# Side-chain replacements in a minibinder for a YbaK domain protein

The target is a YbaK/aminoacyl-tRNA synthetase-associated domain-containing protein from the Microgenomates group.

Target sequence: MMKNVLDLLDSLDVKYVKHDHPAVFTCDEADKYWVNTQAAHTKNLFLKAEKPPHKYFLYILECKKRADLKQLAMNLGTDRLTFGKENELKQILGLTPGSVSPFGLINDKDHQVTVLIDHELSTMNYLLFHPNTNTATLEISRAGFDLFLNHTGHLAHPV

Starting binder: QINRIRRELRRAVRELAKKDKPEESLYWYFQRVVERFPARDILRAAKEELGKVKNENGKAFLRFAIKTLEENREEYEAIDRAAEARRRAR

Co-folded model of the target and the binder:
Amino acid sequence: MMKNVLDLLDSLDVKYVKHDHPAVFTCDEADKYWVNTQAAHTKNLFLKAEKPPHKYFLYILECKKRADLKQLAMNLGTDRLTFGKENELKQILGLTPGSVSPFGLINDKDHQVTVLIDHELSTMNYLLFHPNTNTATLEISRAGFDLFLNHTGHLAHPV
Amino acid sequence: QINRIRRELRRAVRELAKKDKPEESLYWYFQRVVERFPARDILRAAKEELGKVKNENGKAFLRFAIKTLEENREEYEAIDRAAEARRRAR
């Protein structure tokens, strides 16, 4: 899984810095191993609008921020947002529950997922993602991340 | 709000009871709760539910949630304060 993510980024000429570390489950645990004031530790929420036909979203935000899904739904003009289910995650992004990441967007061939990036990330030159494991962190420039999204046919929408 | 948290915790327990390898999904279900509710309320509800749940996968999930919230109390308290401040600034 992680090797496939790195191979994908290499093939797209997306530069990254990889940091290996013991397993982490929170933002503060991760901070013990990586501190860069120009980088944001992100988390990625796979969401859907509740009423069928479901609209799907990948919401990328700073890991120390609790999502306000009600406000997000209001701002997007959608019905109530809830979390996507495990089978939807697998069918659309090719991911398992322990591995939610934007790198699964390569599998969204029908572009069912709208990518949302929290506005508070707009001041960060680098984003930190787990490459389908919680024992490694990839640091990617915002420009590099946008290049990845362009390859998958997605655009990051600020929210 | 405590009743909604109990419902979501029980849903997670039911789903995890069906899994052969529940450890791969513990964070997934925890994230679904911690993103929606204040950490202090989740911790209280999780401790209550742990005393009621019989299946081992559900116990593992509740113990994971309690441990994570207690070991990272300062972080979750800061997250909750920031969330309230954002709501008031509306």
């Amino acid at each position: 899984m992680m090797k496939n993510v790195l191979d994908l980024l290499d093939s797209l000429d997306v530069k990254y810095v990889k940091h290996d570390h013991p397993a982490v489950f929170t933002c503060d645990e991760a901070d013990k191993y990586w501190v860069n004031t120009q980088a944001a530790h992100t988390k990625n929420l796979f969401l859907k609008a509740e009423k069928p036909p479901h609209k799907y979203f990948l919401y990328i935000l700073e890991c120390k921020k609790r999502a306000d899904l009600k406000q997000l739904a209001m701002n997007l003009g959608t019905d109530r947002l809830t979390f996507g289910k495990e089978n939807e995650l697998k069918q659309i992004l090719g991911l398992t529950p322990g591995s939610v990441s934007p790198f699964g967007l390569i599998n969204d061939k029908d572009h069912q997922v709208t990518v949302l990036i929290d506005h508070e990330l707009s001041t960060m030159n680098y984003l930190l993602f787990h490459p389908n494991t919680n024992t490694a962190t990839l640091e990617i420039s915002r420009a590099g991340f946008d290049l990845f999204l362009n390859h998958t046919g997605h655009l990051a929408h600020p929210v | 709000q405590i009743n909604r948290i109990r419902r979501e915790l029980r849903r997670a327990v039911r789903e995890l009871a069906k899994k052969d390898k529940p450890e791969e999904s513990l964070y997934w279900y925890f994230q679904r709760v911690v993103e929606r509710f204040p950490a202090r309320d989740i911790l209280r509800a999780a401790k209550e539910e742990l005393g009621k749940v019989k299946n081992e996968n559900g116990k593992a999930f509740l113990r994971f949630a309690i441990k994570t919230l207690e070991e990272n109390r300062e972080e979750y308290e800061a997250i909750d304060r920031a969330a309230e401040a954002r709501r008031r600034a509306r």

All structures here are computer models, and every effect on binding is predicted from them rather than measured.

## Arg32 to Tyr

Consider Arg32 to Tyr, in the binder's second helix. Relative to the starting design, predicted affinity is lowered. Arginine packs against the target's Phe83 and hydrogen-bonds to the backbone of Gly84, while tyrosine keeps only the packing. The lost bond may contribute, or the rigid ring may simply fit less well. The starting sequence remains the working design.

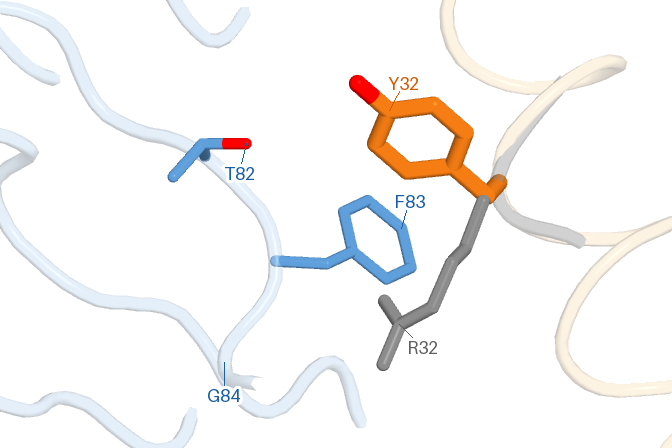
Arg32 to Tyr near the target's Phe83 and Gly84, with the old side chain gray, the new one orange and target residues blue. The close-ups each come from a single predicted structure, whose polar contacts are dashed; the text follows the consensus of the predictions, so the two can differ.

## Glu24 to Gln, Glu35 to Asp, Pro38 to Val and Arg86 to Gln

The variant combining Glu24 to Gln, Glu35 to Asp, Pro38 to Val and Arg86 to Gln is modelled as a much weaker binder. In the second helix, Glu35 forms a salt bridge with the target's Lys43, lies against Leu45 and Phe83, and hydrogen-bonds to the Ala67 backbone. The shorter aspartate retains only the salt bridge. In the fourth helix, Gln86 gives up arginine's salt bridge to the target's Glu120. Binder positions 24 and 38 just graze the target either way. The blame cannot be pinned on any one replacement.

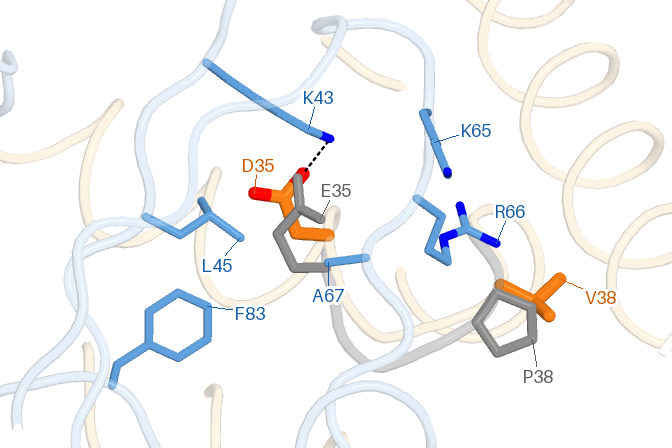
Glu35 to Asp and Pro38 to Val, with the target's Lys43, Leu45, Arg66, Ala67 and Phe83.

## Arg32 to Tyr, Arg36 to Leu, Asp80 to Ala and Arg86 to Lys

Changing Arg32 to Tyr, Arg36 to Leu, Asp80 to Ala and Arg86 to Lys badly hurts predicted binding. No reliable bound arrangement emerges, so the new contacts are unknown. Alanine cannot reproduce Asp80's salt bridge to the target's Arg66, which may add to the cost already seen for Tyr32.

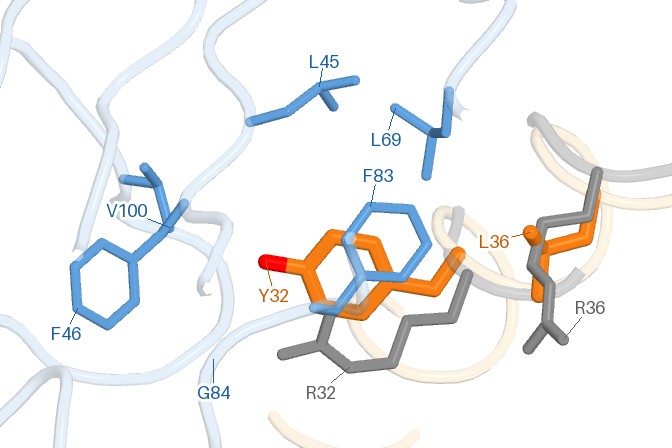
Arg32 to Tyr and Arg36 to Leu, with the target's Leu45, Leu69, Phe83 and Gly84.

## Glu35 to Gln

With Glu35 to Gln, computed binding drops sharply. Glutamine has nearly the same shape and preserves the packing and the bond to the target's Ala67 backbone, but its link to Lys43 becomes an ordinary hydrogen bond. Binder residues Gln31, Arg32 and Asn72 also lose contacts. So large a cost from so similar a side chain suggests that the negative charge matters.

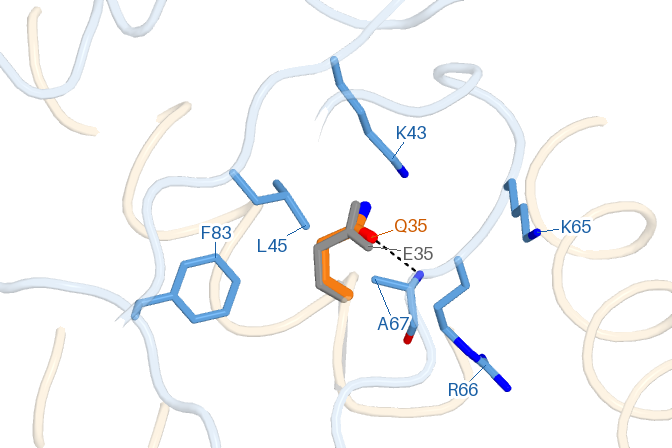
Glu35 to Gln among the target's Lys43, Leu45, Ala67 and Phe83.

## Lys19 to Glu

For Lys19 to Glu, the predicted change in binding is a large decrease. From a binder loop, lysine forms a salt bridge with the target's Glu86. The variant cannot be placed on the target with confidence, plausibly because reversing the charge turns attraction into repulsion.

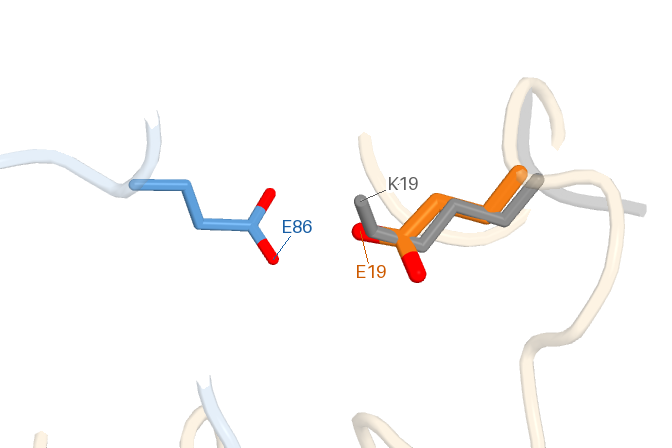
Lys19 to Glu beside the target's Glu86, with the variant laid onto the earlier design's pose.

## Glu75 to Asp

Take Glu75 to Asp, in the fourth helix. Predicted affinity falls below that of the working design. Glutamate hydrogen-bonds to the target's Thr26 and to the backbone of Cys27 and Asp28. Aspartate, a carbon shorter, loses these bonds yet stays close to Asp28's negative charge, and the binder's Asn72 lets go of Thr26 too. Reach seems to be what makes an acid worthwhile here.

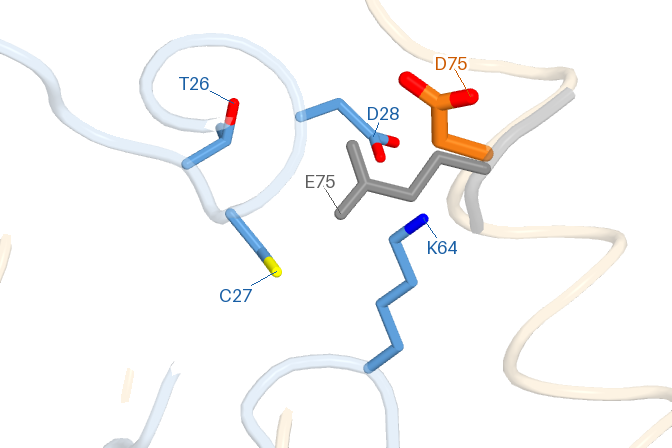
Glu75 to Asp next to the target's Thr26, Cys27 and Asp28.

## Glu35 to Tyr

The Glu35 to Tyr variant behaves as a severely compromised binder in the model. The ring rests against the target's Lys43 and Leu45, but the salt bridge and the Phe83 contact vanish, as does the bond from the binder's Phe37 backbone to the target's Arg66. New packing elsewhere does not compensate. Together with aspartate and glutamine, this suggests the site needs both glutamate's charge and its length.

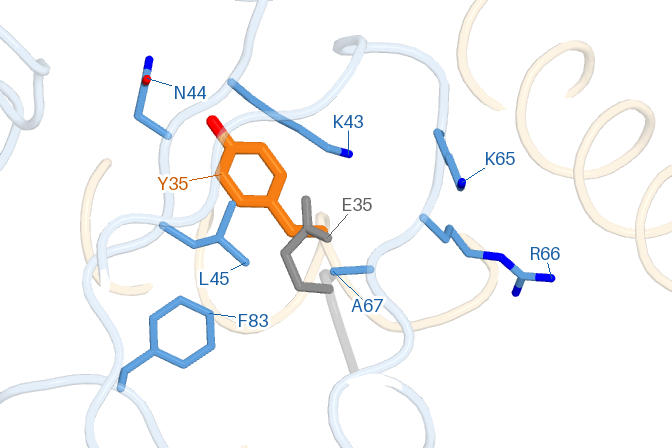
Glu35 to Tyr, with the target's Lys43, Leu45, Arg66, Ala67 and Phe83.

## Trp28 to Thr, Gln31 to Arg, Pro38 to Ala and Ala83 to Val

Together, Trp28 to Thr, Gln31 to Arg, Pro38 to Ala and Ala83 to Val are predicted to hurt binding greatly, leaving no dependable complex. Trp28, in the second helix, covers the target's Gly84, Glu86, Leu89, Pro97 and Val100, a largely nonpolar patch that threonine is probably too small to fill. Gln31 and Ala83 also touch the target, at Leu45 and Arg66 respectively, so the cause is uncertain.

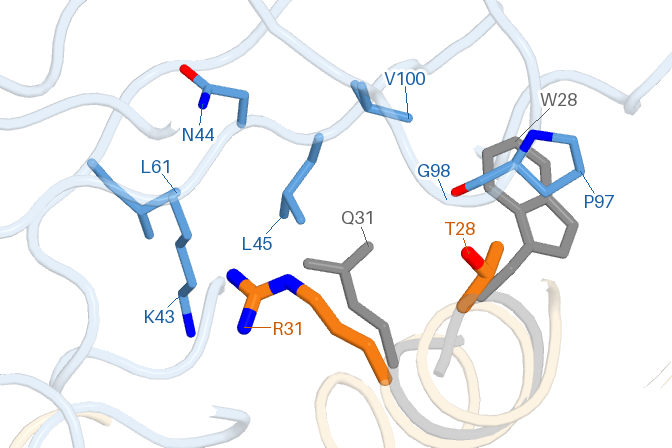
Trp28 to Thr and Gln31 to Arg, laid onto the earlier design's pose near the target's Lys43, Leu45, Pro97 and Val100.

## Arg32 to Gln, Phe64 to Arg, Ile79 to Glu and Arg86 to Ala

With Arg32 to Gln, Phe64 to Arg, Ile79 to Glu and Arg86 to Ala, modelled binding holds about steady. Gln32 keeps the target's Phe83 but loses the Gly84 bond, Arg64 only brushes Phe25 where phenylalanine lay against it, and Ala86 makes no lasting contact. Glu79 retains isoleucine's packing on the target's Lys64 and Arg66 and adds a salt bridge to the latter, which may offset those losses. Neither the Gly84 bond nor the Glu120 salt bridge looks indispensable. The working design is unchanged.

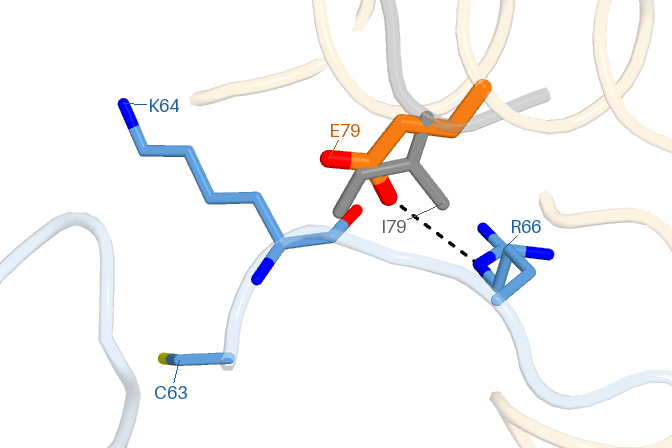
Ile79 to Glu beside the target's Lys64 and Arg66.

## Trp28 to Phe

For Trp28 to Phe, the predicted change in binding is an increase. The smaller ring stays on the target's Glu86, Pro97 and Val100 while giving up Gly84 and Leu89, and the binder's Tyr29 now leans on Glu86. Phenylalanine may sit more comfortably on this patch despite covering less of it. This variant becomes the working design.

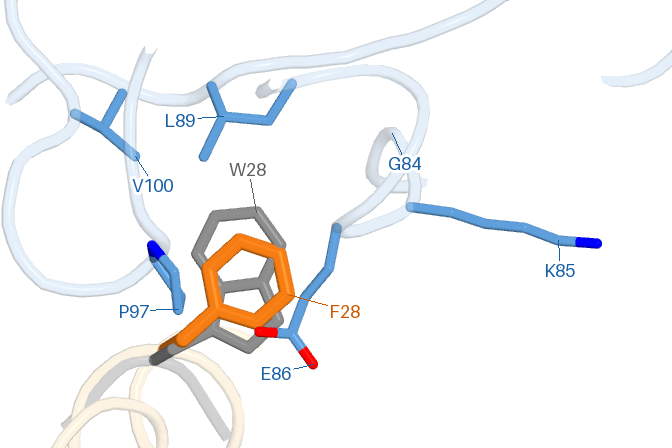
Trp28 to Phe, with the target's Gly84, Glu86, Leu89, Pro97 and Val100.

## Phe28 to Leu and Asp80 to Glu

Consider Phe28 to Leu with Asp80 to Glu. Predicted affinity is far lower, and the model finds no convincing placement. Leucine removes the flat ring lying on the target's Pro97, while glutamate lengthens the acid that pairs with Arg66. Either could be responsible.

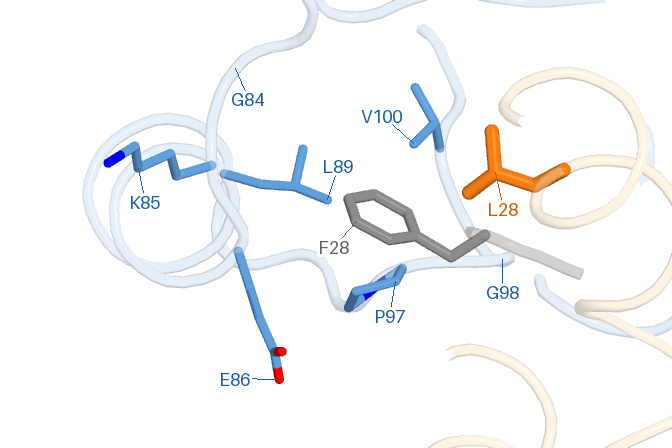
Phe28 to Leu near the target's Glu86, Pro97 and Val100.

## Arg86 to Trp

The Arg86 to Trp variant is predicted to be a far poorer binder, with no trustworthy bound structure. Arginine lies along the target's Lys65 and pairs with Glu120. Since alanine was tolerated here alongside other replacements, a bulky ring among charged residues may be more of a problem than the missing salt bridge.

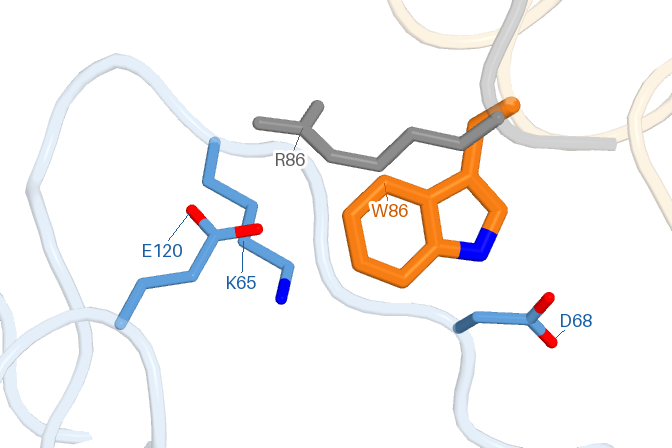
Arg86 to Trp, laid onto the earlier design's pose near the target's Lys65, Asp68 and Glu120.

## Phe28 to Ile

The Phe28 to Ile change severely hurts predicted binding, and the complex no longer models reliably. Isoleucine is hydrophobic too, but its branched shape probably cannot mimic a flat face against the target's Pro97 and Val100. As a lone replacement, it supports the idea that this position needs an aromatic ring.

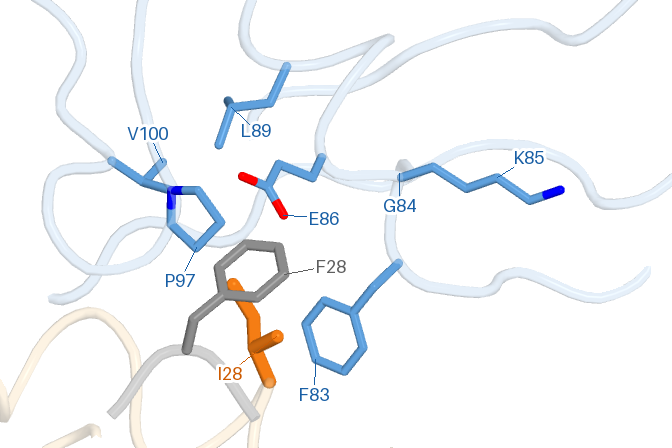
Phe28 to Ile, with the target's Glu86, Leu89, Pro97 and Val100.

## Glu24 to Val

With Glu24 to Val, in the second helix, computed binding drops steeply and the binder's placement becomes uncertain. In the working design, Glu24 bonds backbone to backbone with the target's Gly98. Valine could do the same, so the contacts do not explain the result. Its weaker preference for helices might disturb the local backbone.

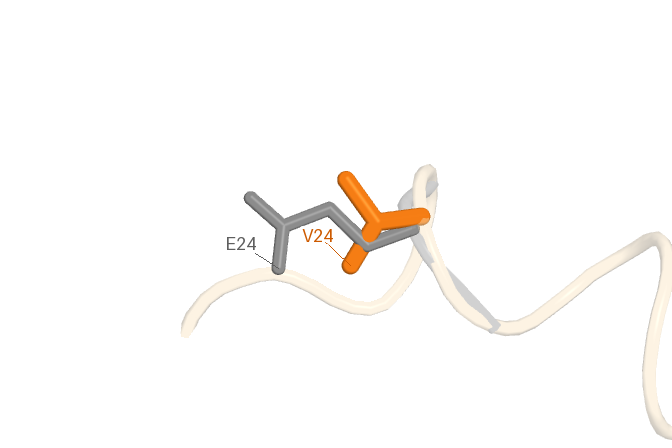
Glu24 to Val, laid onto the earlier design's pose, with no target residue close enough to draw.

## Ile42 to Thr and Arg81 to Ala

For Ile42 to Thr with Arg81 to Ala, the predicted change in binding is an increase. These positions, in the third and fourth helices, make no stable target contact before or after. Elsewhere, the binder's Tyr27 settles on the target's Phe25, and Glu35 shifts some packing from Lys43 to Arg66 and Ala67. The effect is presumably indirect, and the contacts do not clearly account for it. Both replacements join the working design.

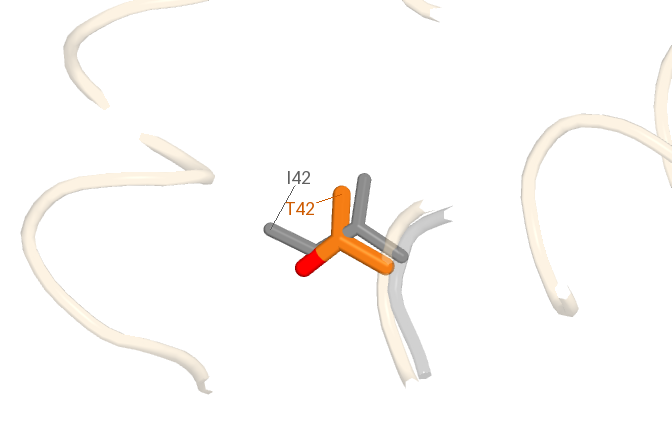
Ile42 to Thr, with no target residue near enough to show.

## Phe28 to Arg, Glu35 to Met, Phe37 to Tyr and Arg90 to Asn

Take Phe28 to Arg, Glu35 to Met, Phe37 to Tyr and Arg90 to Asn. Predicted affinity is greatly lowered, with no credible complex to inspect. The variant removes the ring on the target's Pro97, the acid facing Lys43 and the terminal arginine that pairs with Asp68. The first two losses were each costly in single replacements, making them likely contributors.

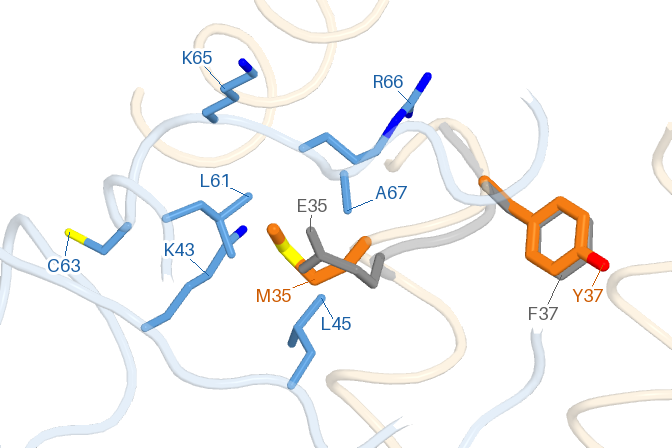
Glu35 to Met and Phe37 to Tyr, laid onto the earlier design's pose near the target's Lys43, Leu45, Arg66 and Ala67.

## Arg11 to Glu, Val13 to Ala, Thr68 to Ile and Tyr76 to Phe

The variant with Arg11 to Glu, Val13 to Ala, Thr68 to Ile and Tyr76 to Phe is modelled as an improved binder. Positions 11 and 13, in the first helix, hold no steady contact with the target. In the fourth helix, Thr68 only skims the target's Thr26, whereas isoleucine packs against Phe25. Phe76 rests on Thr26 as tyrosine did. The added nonpolar contact is an appealing explanation, though no variant tests it alone. All four replacements are kept.

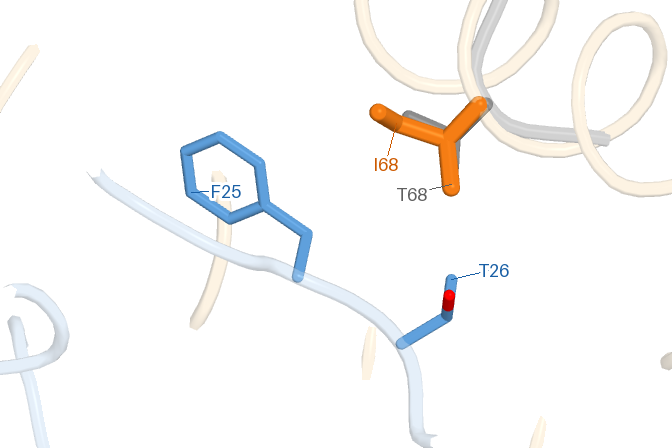
Thr68 to Ile beside the target's Phe25 and Thr26.

## The resulting design

This last variant is the best overall, with a confidently modelled interface and much stronger predicted binding than the start. It carries Arg11 to Glu, Val13 to Ala, Trp28 to Phe, Ile42 to Thr, Thr68 to Ile, Tyr76 to Phe and Arg81 to Ala.

Final sequence: QINRIRRELREAARELAKKDKPEESLYFYFQRVVERFPARDTLRAAKEELGKVKNENGKAFLRFAIKILEENREEFEAIDAAAEARRRAR

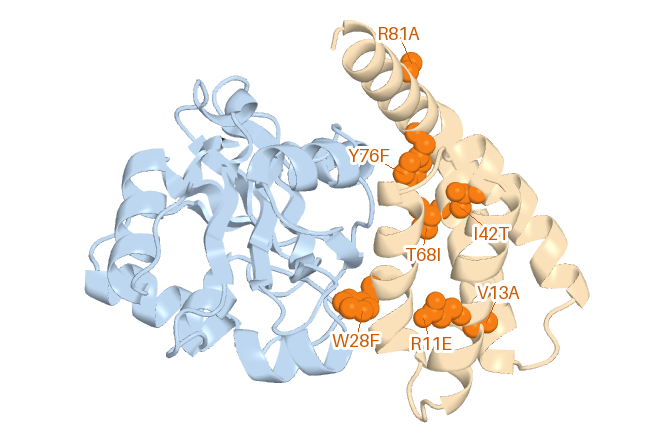
The final complex, with the target pale blue, the binder pale orange and side chains that differ from the start as orange spheres.

## What this target wants

The predictions favor an aromatic ring at binder position 28, phenylalanine over tryptophan, against the target's Glu86 and Pro97. They favor glutamate at 35, pairing with the target's Lys43 while reaching Leu45, Phe83 and Ala67, and glutamate at 75 for the Thr26 to Asp28 stretch. Lysine at binder position 19 complements the target's Glu86.

Less firmly, since they were never changed alone, the models support nonpolar residues at binder positions 64, 68 and 76 around the target's Phe25 and Thr26, and Asp80 opposite its Arg66.

In the binder, the predictions argue against nonaromatic residues at 28, shortening either key glutamate, neutralizing Glu35 and reversing the charge at 19. They also disfavor valine at 24, tyrosine at 32 and tryptophan at 86.